Antibody Fv design against a Mesorhizobium DUF982 protein

The target is a DUF982 domain-containing protein from Mesorhizobium. The site combines helices rich in charged residues, a short loop between them and the N-terminus of the sequence shown.

Target sequence: MNDVWFSEPVVIDFEPSGHRKVSSCFEAVECLDLRWPRRARDRAWRSASRVCRDALDGLRSPTEARKTLRKAAKAAGLLA

Starting Fv: VH: QVHLQQSGAELMKPGASVKISCKATGYDIDEHGTEWVKQRPGHGLEWLGEIDPWIDLLHYNEKFKGKATFTTDTSSNTAYMQLSSLTSEDSAVYYCSRFDYERLMQYWGQGTSVTVSS VL: DIVMTQATPSIPVTPGESVSISCRSNKSLVLNKDLSSLYWFLQRPGQSPRLLIFRASDRASGVPDRFSGSGSGTAFTLRISRVEAADVGIYFCLQKLEFPYTFGAGTKLELK

The two are predicted to dock like this:
Amino acid sequence: MNDVWFSEPVVIDFEPSGHRKVSSCFEAVECLDLRWPRRARDRAWRSASRVCRDALDGLRSPTEARKTLRKAAKAAGLLA
Amino acid sequence: QVHLQQSGAELMKPGASVKISCKATGYDIDEHGTEWVKQRPGHGLEWLGEIDPWIDLLHYNEKFKGKATFTTDTSSNTAYMQLSSLTSEDSAVYYCSRFDYERLMQYWGQGTSVTVSS
Amino acid sequence: DIVMTQATPSIPVTPGESVSISCRSNKSLVLNKDLSSLYWFLQRPGQSPRLLIFRASDRASGVPDRFSGSGSGTAFTLRISRVEAADVGIYFCLQKLEFPYTFGAGTKLELK
Repeated sequence: MNDVWFSEPVVIDFEPSGHRKVSSCFEAVECLDLRWPRRARDRAWRSASRVCRDALDGLRSPTEARKTLRKAAKAAGLLA
Repeated sequence: QVHLQQSGAELMKPGASVKISCKATGYDIDEHGTEWVKQRPGHGLEWLGEIDPWIDLLHYNEKFKGKATFTTDTSSNTAYMQLSSLTSEDSAVYYCSRFDYERLMQYWGQGTSVTVSS
Repeated sequence: DIVMTQATPSIPVTPGESVSISCRSNKSLVLNKDLSSLYWFLQRPGQSPRLLIFRASDRASGVPDRFSGSGSGTAFTLRISRVEAADVGIYFCLQKLEFPYTFGAGTKLELK
């Protein structure tokens, strides 16, 4: 599976681990699966997870994926 | 059977507003994105934007921002596009459309003709 | 905005012939080494568009294998083998790499 890149990164603050510059759909899925706080796994998190995976399959644009990731980070209070 | 049924042709005066409907059958409009496309006679296709309630996406082509407004109504399972301040440039056929990520196909409404004249 | 160019506005064909339709973009549509965000549609006279190809080379559900897409980056081709009368219409390419999504101007396939 090959990565799909965003035009601009989303910077996400994962306390205590610090800021992560998320530049791709693969990195986004990694963060959503492995780093996302359990308390913040809401509808926005589910949407970002689905859209980023669809984008890795070439079925959605990386622009859509970036927007959903950014929304999920904002909703979780993680957007830097 | 997935089907998108659009409202009928509209004859409009300049400066008026029109609301085009796109009724979905065979799926829930709130679970999928709806795209809108404009086609003028003798012109190509223009993408107007997309509304997707499931992922909270609402994006307009900048060229049509302020001209077109997208909404959905869950109770009627219908997507809407409103065109404001109509001019002759808005005379076109307008399509709603949806990509099916599981079946790997695209569904299109039959098109709605809008004619703006004095 | 990404500009999609279909240099040939019309191609006359005889049923049974093979034909190729070209599409170019002014920016790479590569998603990764295997995928490009390029779609092909057919609009028959008086009908709505129909999706034929997505990801540059994948056929949409229900599309016959005589339609094939190829290309990557900025140059793409739709090939139609054994053209049938029902294939008459206008063929559009579309990019979905970045907003706003943009169509080519179309290539009309018509019978001689």

All structures and binding outcomes here are computed predictions rather than measurements. Numbering is sequential along each chain; binder residues are marked heavy or light, and unmarked residues belong to the target. Initially, CDR-H2 lies against the helices, CDR-H3 and CDR-L2 flank loop residue L59, CDR-L3 covers S61 to E64, and CDR-L1 reaches N2.

1. The replacements heavy Y101F, light D34G and light K96R give a predicted loss against the starting design, which is retained. Heavy Y101 rests on L59 and R60, light D34 hydrogen-bonds to N2, and light K96 only grazes S61. Glycine cannot make that side-chain bond, which may contribute, but the candidate cannot be placed reliably on the target.

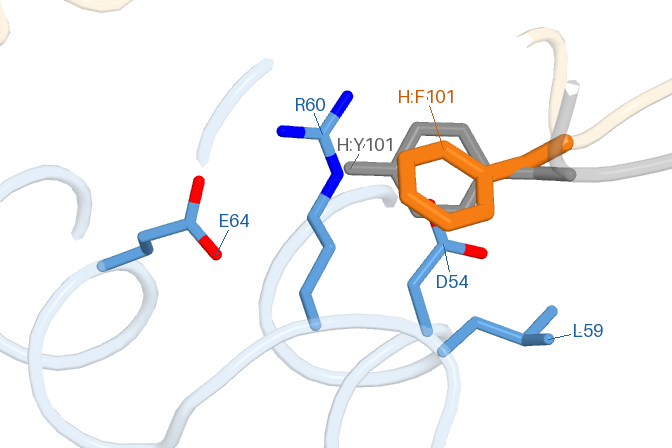
Heavy Y101F, with the old side chain in gray, the new one in orange and target D54, L59, R60 and E64 in blue. The close-ups each come from a single predicted structure, whose polar contacts are dashed; the text counts only contacts that most of the models share.

2. Heavy E31K and heavy Y101K give a large predicted gain, and both are carried forward. Heavy K101 keeps the tyrosine's contact with L59 and adds salt bridges to D54 and D57. Lysine plausibly suits this spot because its hydrocarbon stem can lie against leucine while its charged tip reaches the carboxylates. Heavy K31 makes a backbone hydrogen bond to R50, where glutamate had no stable contact. Heavy D52 also switches its salt bridge from R60 to R50, and heavy E50 pairs with R60 instead of sitting near the like-charged E64. The gain cannot be assigned to either replacement alone.

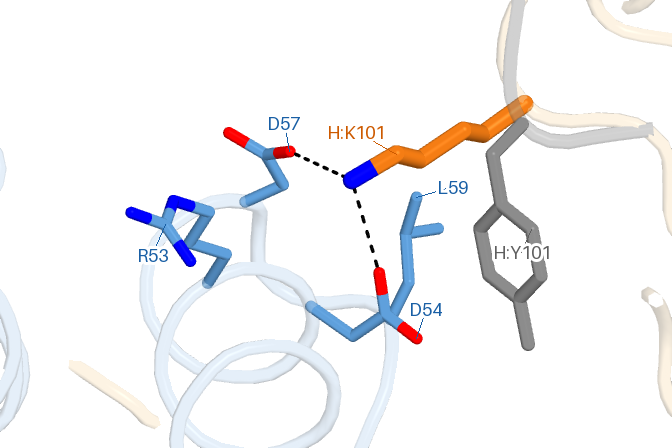
Heavy Y101K with target R53, D54, D57 and L59.

3. With light E98D and light Y101F, computed binding goes up, making this the best design so far. Light D98 hydrogen-bonds to S7 and T63, whereas the longer glutamate had no lasting partner. Light Y101 was by now only brushing R60; the phenylalanine lies against S61, T63 and E64. These contacts apparently outweigh a reversal in the heavy chain, where the new bonds to R50 lapse, heavy D52 returns to R60 and heavy E50 is again near E64.

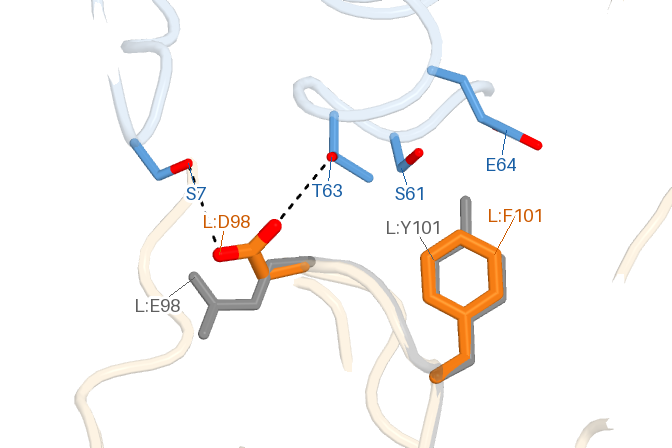
Light Y101F and light E98D with target S7, S61, T63 and E64.

4. Heavy D52E with light F99Y is predicted to be highly damaging and is not kept. Heavy D52 forms a salt bridge with R60, and light F99 covers T63 and E64. Both replacements are conservative, adding a methylene and a hydroxyl respectively, yet no dependable model of the complex results to show what changes.

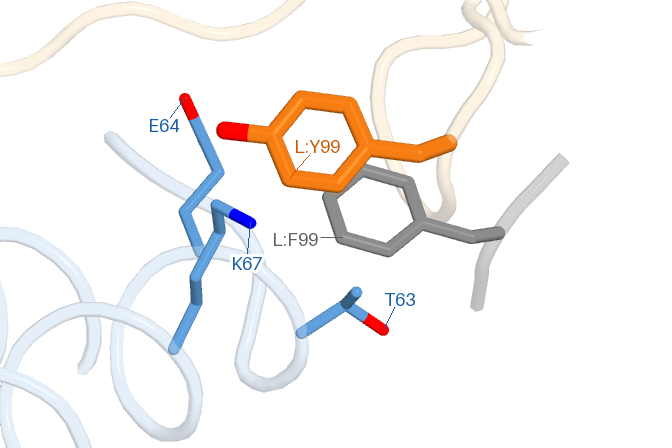
Light F99Y beside target T63, E64 and K67.

5. The candidate carrying light L97T and light F99N is a much poorer predicted binder and is dropped. Light L97 makes only marginal contact with P62 and T63, while the light F99 ring lies on T63 and E64. Losing that broad surface to a small amide is a plausible cause, although the new binding geometry is uncertain.

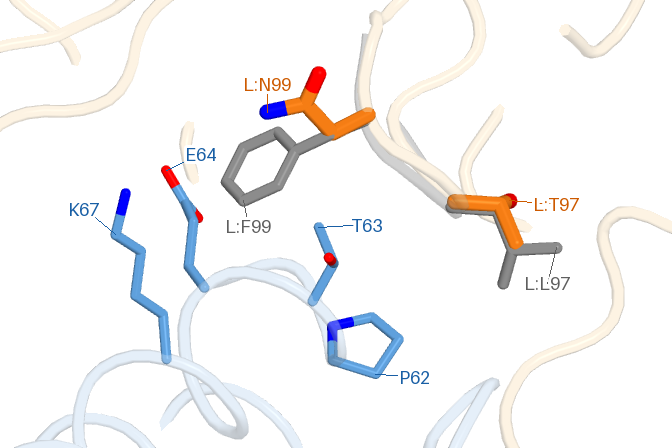
Light F99N and light L97T with target P62, T63, E64 and K67.

6. For heavy M105K, light L35Y and light F99Y, the predicted effect is positive, and all three enter the best design so far. Light Y35 lies against D57 and G58, which leucine only skimmed, suggesting that the ring fills this space better. Light Y99 keeps the packing against E64 but not T63, and heavy 105 has no stable target contact before or after. Heavy K31 and heavy D52 re-engage R50, heavy W54 settles on R46, and heavy E50 leaves E64. Since light F99Y is accommodated here, heavy D52E becomes the likelier problem in candidate 4.

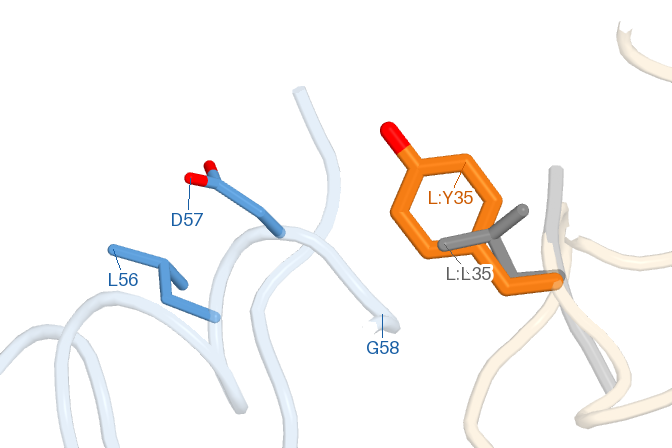
Light L35Y beside target L56, D57 and G58.

7. With light D34N and light Y35H, computed binding goes down, and neither is kept. Light N34 preserves the hydrogen bond to N2, but the smaller light H35 scarcely reaches D57 and G58. Light N32 also loses its bonds to the backbone of N2 and D3, so the loss may reflect a general loosening of CDR-L1.

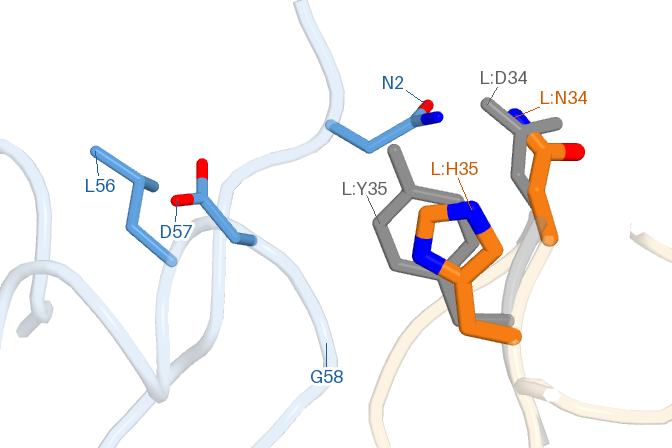
Light Y35H and light D34N with target N2, L56, D57 and G58.

8. Heavy E50Y and light R55F bring a large predicted loss and are set aside. Heavy E50 has little contact with R60, whereas light R55 hydrogen-bonds to the D57 backbone and lies along G58 and L59. Phenylalanine cannot donate that bond, a possible explanation in the absence of a reliable structure.

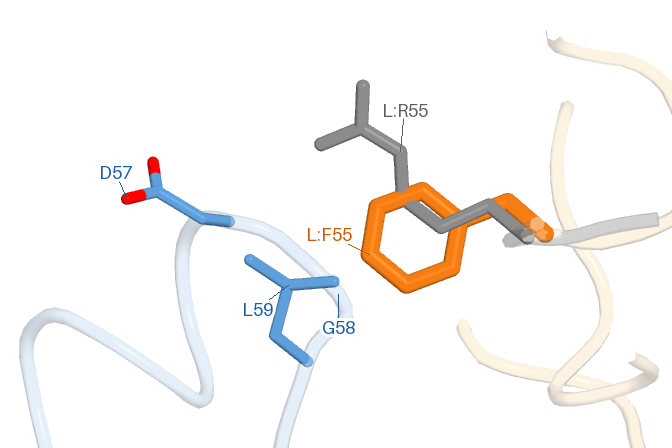
Light R55F beside target D57, G58 and L59.

9. Together, light Y35E, light R55L and light Y99D are predicted to be highly damaging and are discarded. The candidate's placement is unresolved, but its chemistry suggests repulsion: carboxylates replace the rings that lay against acidic D57 and E64. Leucine also removes the arginine's positive charge and its bond to the D57 backbone.

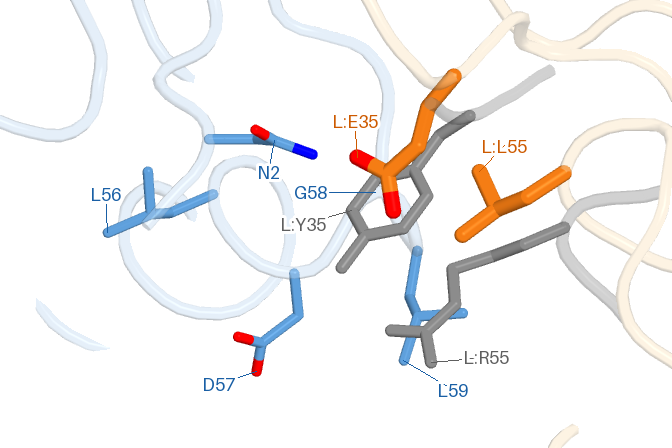
Light R55L and light Y35E with target N2 and L56 to L59.

10. Heavy F99M, light K33N and light L97V make a much poorer predicted binder, leaving the best design so far unchanged. Heavy F99 presses on L59, light K33 rests on N2, and light L97 grazes S61. Flexible methionine may cover L59 less well than a ring, but there is no trustworthy geometry to distinguish the three effects.

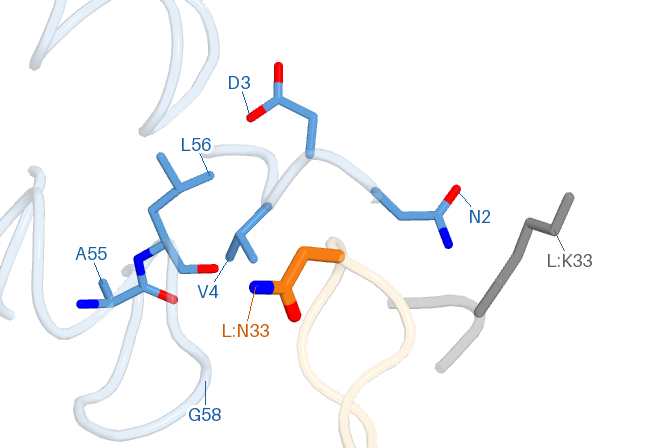
Light K33N with target N2, D3, V4, A55, L56 and G58.

11. For heavy I55P, light K33S and light Y99N, the predicted effect is strongly negative, and none is retained. Heavy P55 keeps isoleucine's contacts with S47 and R50 and adds a backbone hydrogen bond to S47. Light S33 hydrogen-bonds to N2, against which lysine had packed. Light N99, however, loses the tyrosine's contact with E64, which suggests, as in candidate 5, that this position needs a ring.

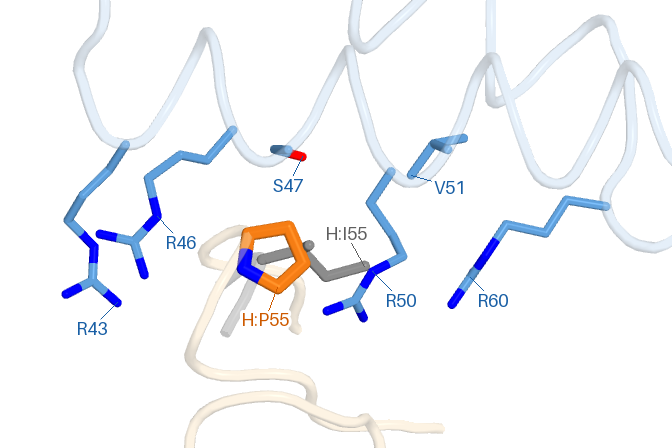
Heavy I55P with target R43, R46, S47, R50, V51 and R60.

12. With heavy K31R and heavy D52S, computed binding goes down sharply, and the pair is dropped. Heavy R31 keeps the backbone bond to R50 but brings its own positive charge close to that arginine. Serine meanwhile abolishes the heavy D52 salt bridge to R50, so attraction probably gives way to repulsion. Light N32 also loses its hold on N2.

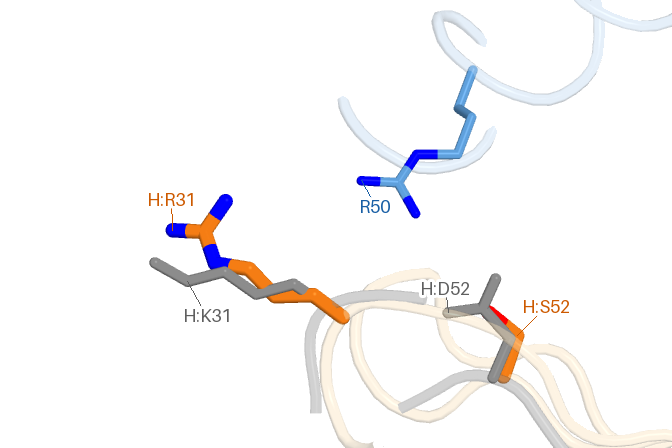
Heavy K31R and heavy D52S beside target R50.

13. Light N32G and light L97R give a predicted loss and are not carried forward. Light N32 rests on N2 and hydrogen-bonds to the backbone of N2 and D3, whereas glycine merely brushes D3. Light 97 stays peripheral as arginine. The missing amide is the likelier cause, despite new packing of light D34 against N2.

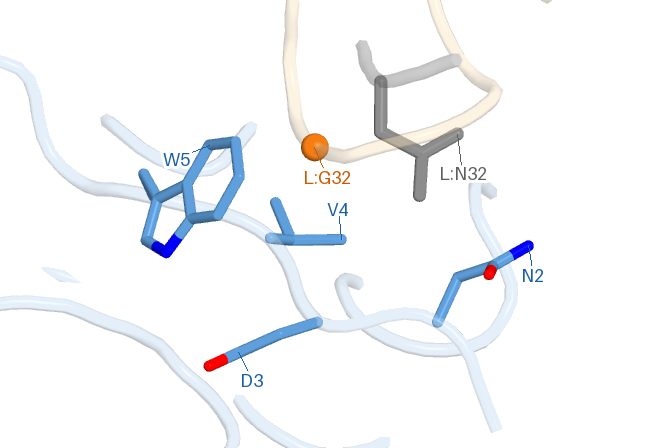
Light N32G with target N2, D3, V4 and W5.

14. Light Y39F with light R55F is predicted to be highly damaging and is set aside. Light Y39 only skims G58 and L59, while light R55 lies against both and bonds to the D57 backbone. The new contacts cannot be established, but the parallel with candidates 8 and 9 points to loss of the arginine.

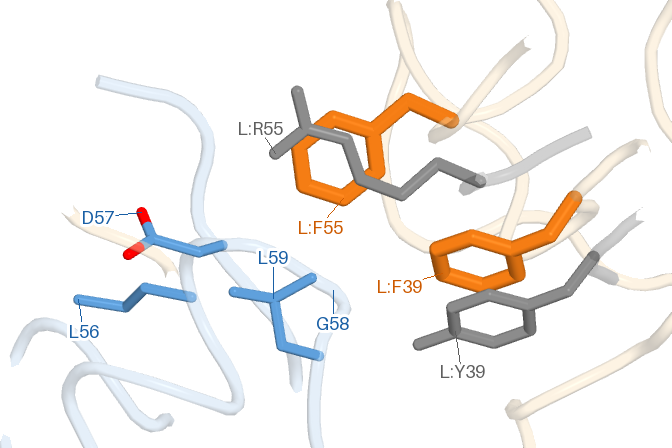
Light R55F and light Y39F with target L56, D57, G58 and L59.

15. Heavy L57Y, light Y39M and light F54W make a poorer predicted binder and are not kept. Heavy Y57 turns a glancing contact with R60 into packing and hydrogen-bonds to E64. Light W54 reaches D57 as well as L59, and light 39 remains marginal. However, light Y35 leaves D57 and G58, perhaps displaced by the tryptophan, and heavy D56 loses its salt bridge to R43. The added contacts seem not to repay those lost.

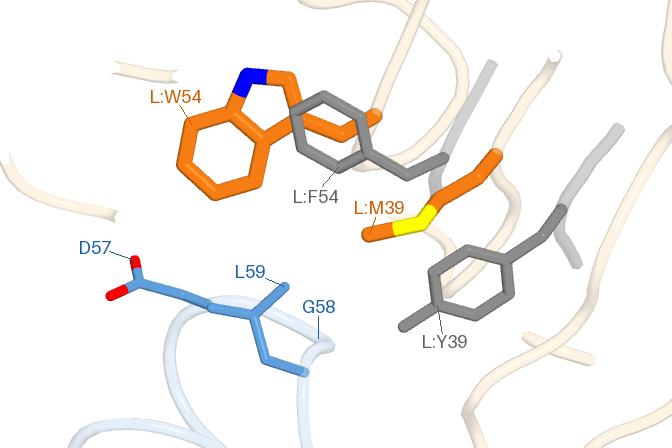
Light F54W and light Y39M with target D57, G58 and L59.

16. Heavy F99Y, light L31Y and light Y35R bring a large predicted loss and are discarded. Heavy F99 covers L59, light L31 sits on G58 and P62, and light Y35 lies on D57 and G58. Extra bulk or polarity may fit poorly around this loop, but without a credible model of the complex the cause stays open.

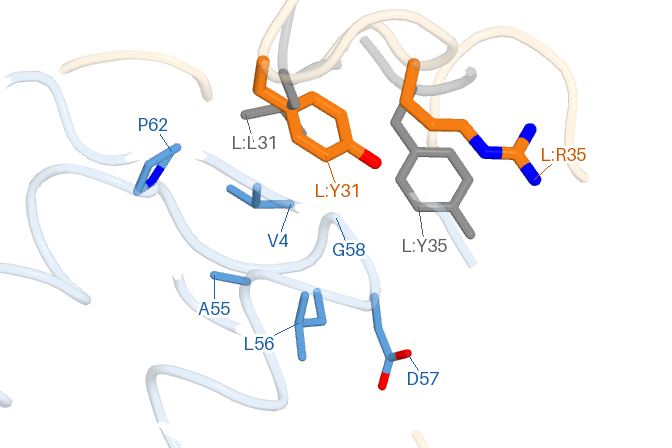
Light L31Y and light Y35R with target V4, A55 to G58 and P62.

The overall best is candidate 6, a much better predicted binder than the start, with a confidently modelled interface. It carries heavy E31K, heavy Y101K, heavy M105K, light L35Y, light E98D, light F99Y and light Y101F.

Final Fv: VH: QVHLQQSGAELMKPGASVKISCKATGYDIDKHGTEWVKQRPGHGLEWLGEIDPWIDLLHYNEKFKGKATFTTDTSSNTAYMQLSSLTSEDSAVYYCSRFDKERLKQYWGQGTSVTVSS VL: DIVMTQATPSIPVTPGESVSISCRSNKSLVLNKDYSSLYWFLQRPGQSPRLLIFRASDRASGVPDRFSGSGSGTAFTLRISRVEAADVGIYFCLQKLDYPFTFGAGTKLELK

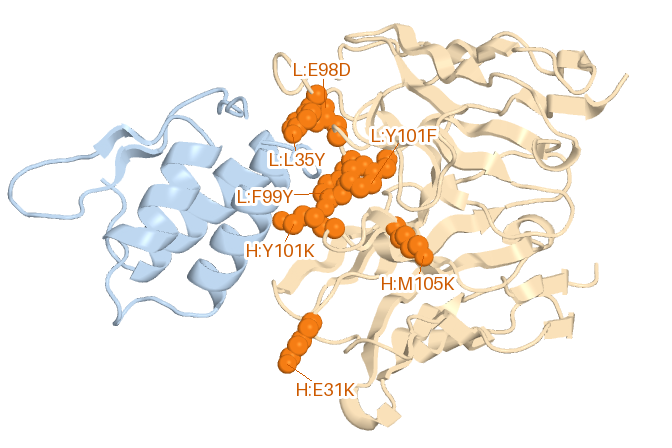
The final complex, with the target in pale blue, the binder in pale orange and side chains that differ from the start as orange spheres.

Because replacements always come in groups, the preferences of single positions are inferred. The predictions favor matching the target's charges locally: lysine at heavy 101 for D54 and D57, and aspartates at heavy 52 and heavy 56 for R50 and R43. Heavy K31, heavy W54 and heavy I55 support this face through backbone bonds or packing.

At the loop, the predictions favor enclosing L59 with heavy F99, light F54 and light R55, the arginine also bonding to the D57 backbone. They favor leucine at light 31 against G58 and P62, tyrosine at light 35 over D57 and G58, an aromatic ring at light 99 against E64, and asparagine at light 32 for the N-terminal backbone. They disfavor hydrophobic replacements for light R55, small polar or acidic side chains at light 99, histidine or charged residues at light 35, lengthening or neutralizing heavy D52, and added bulk that costs neighboring contacts.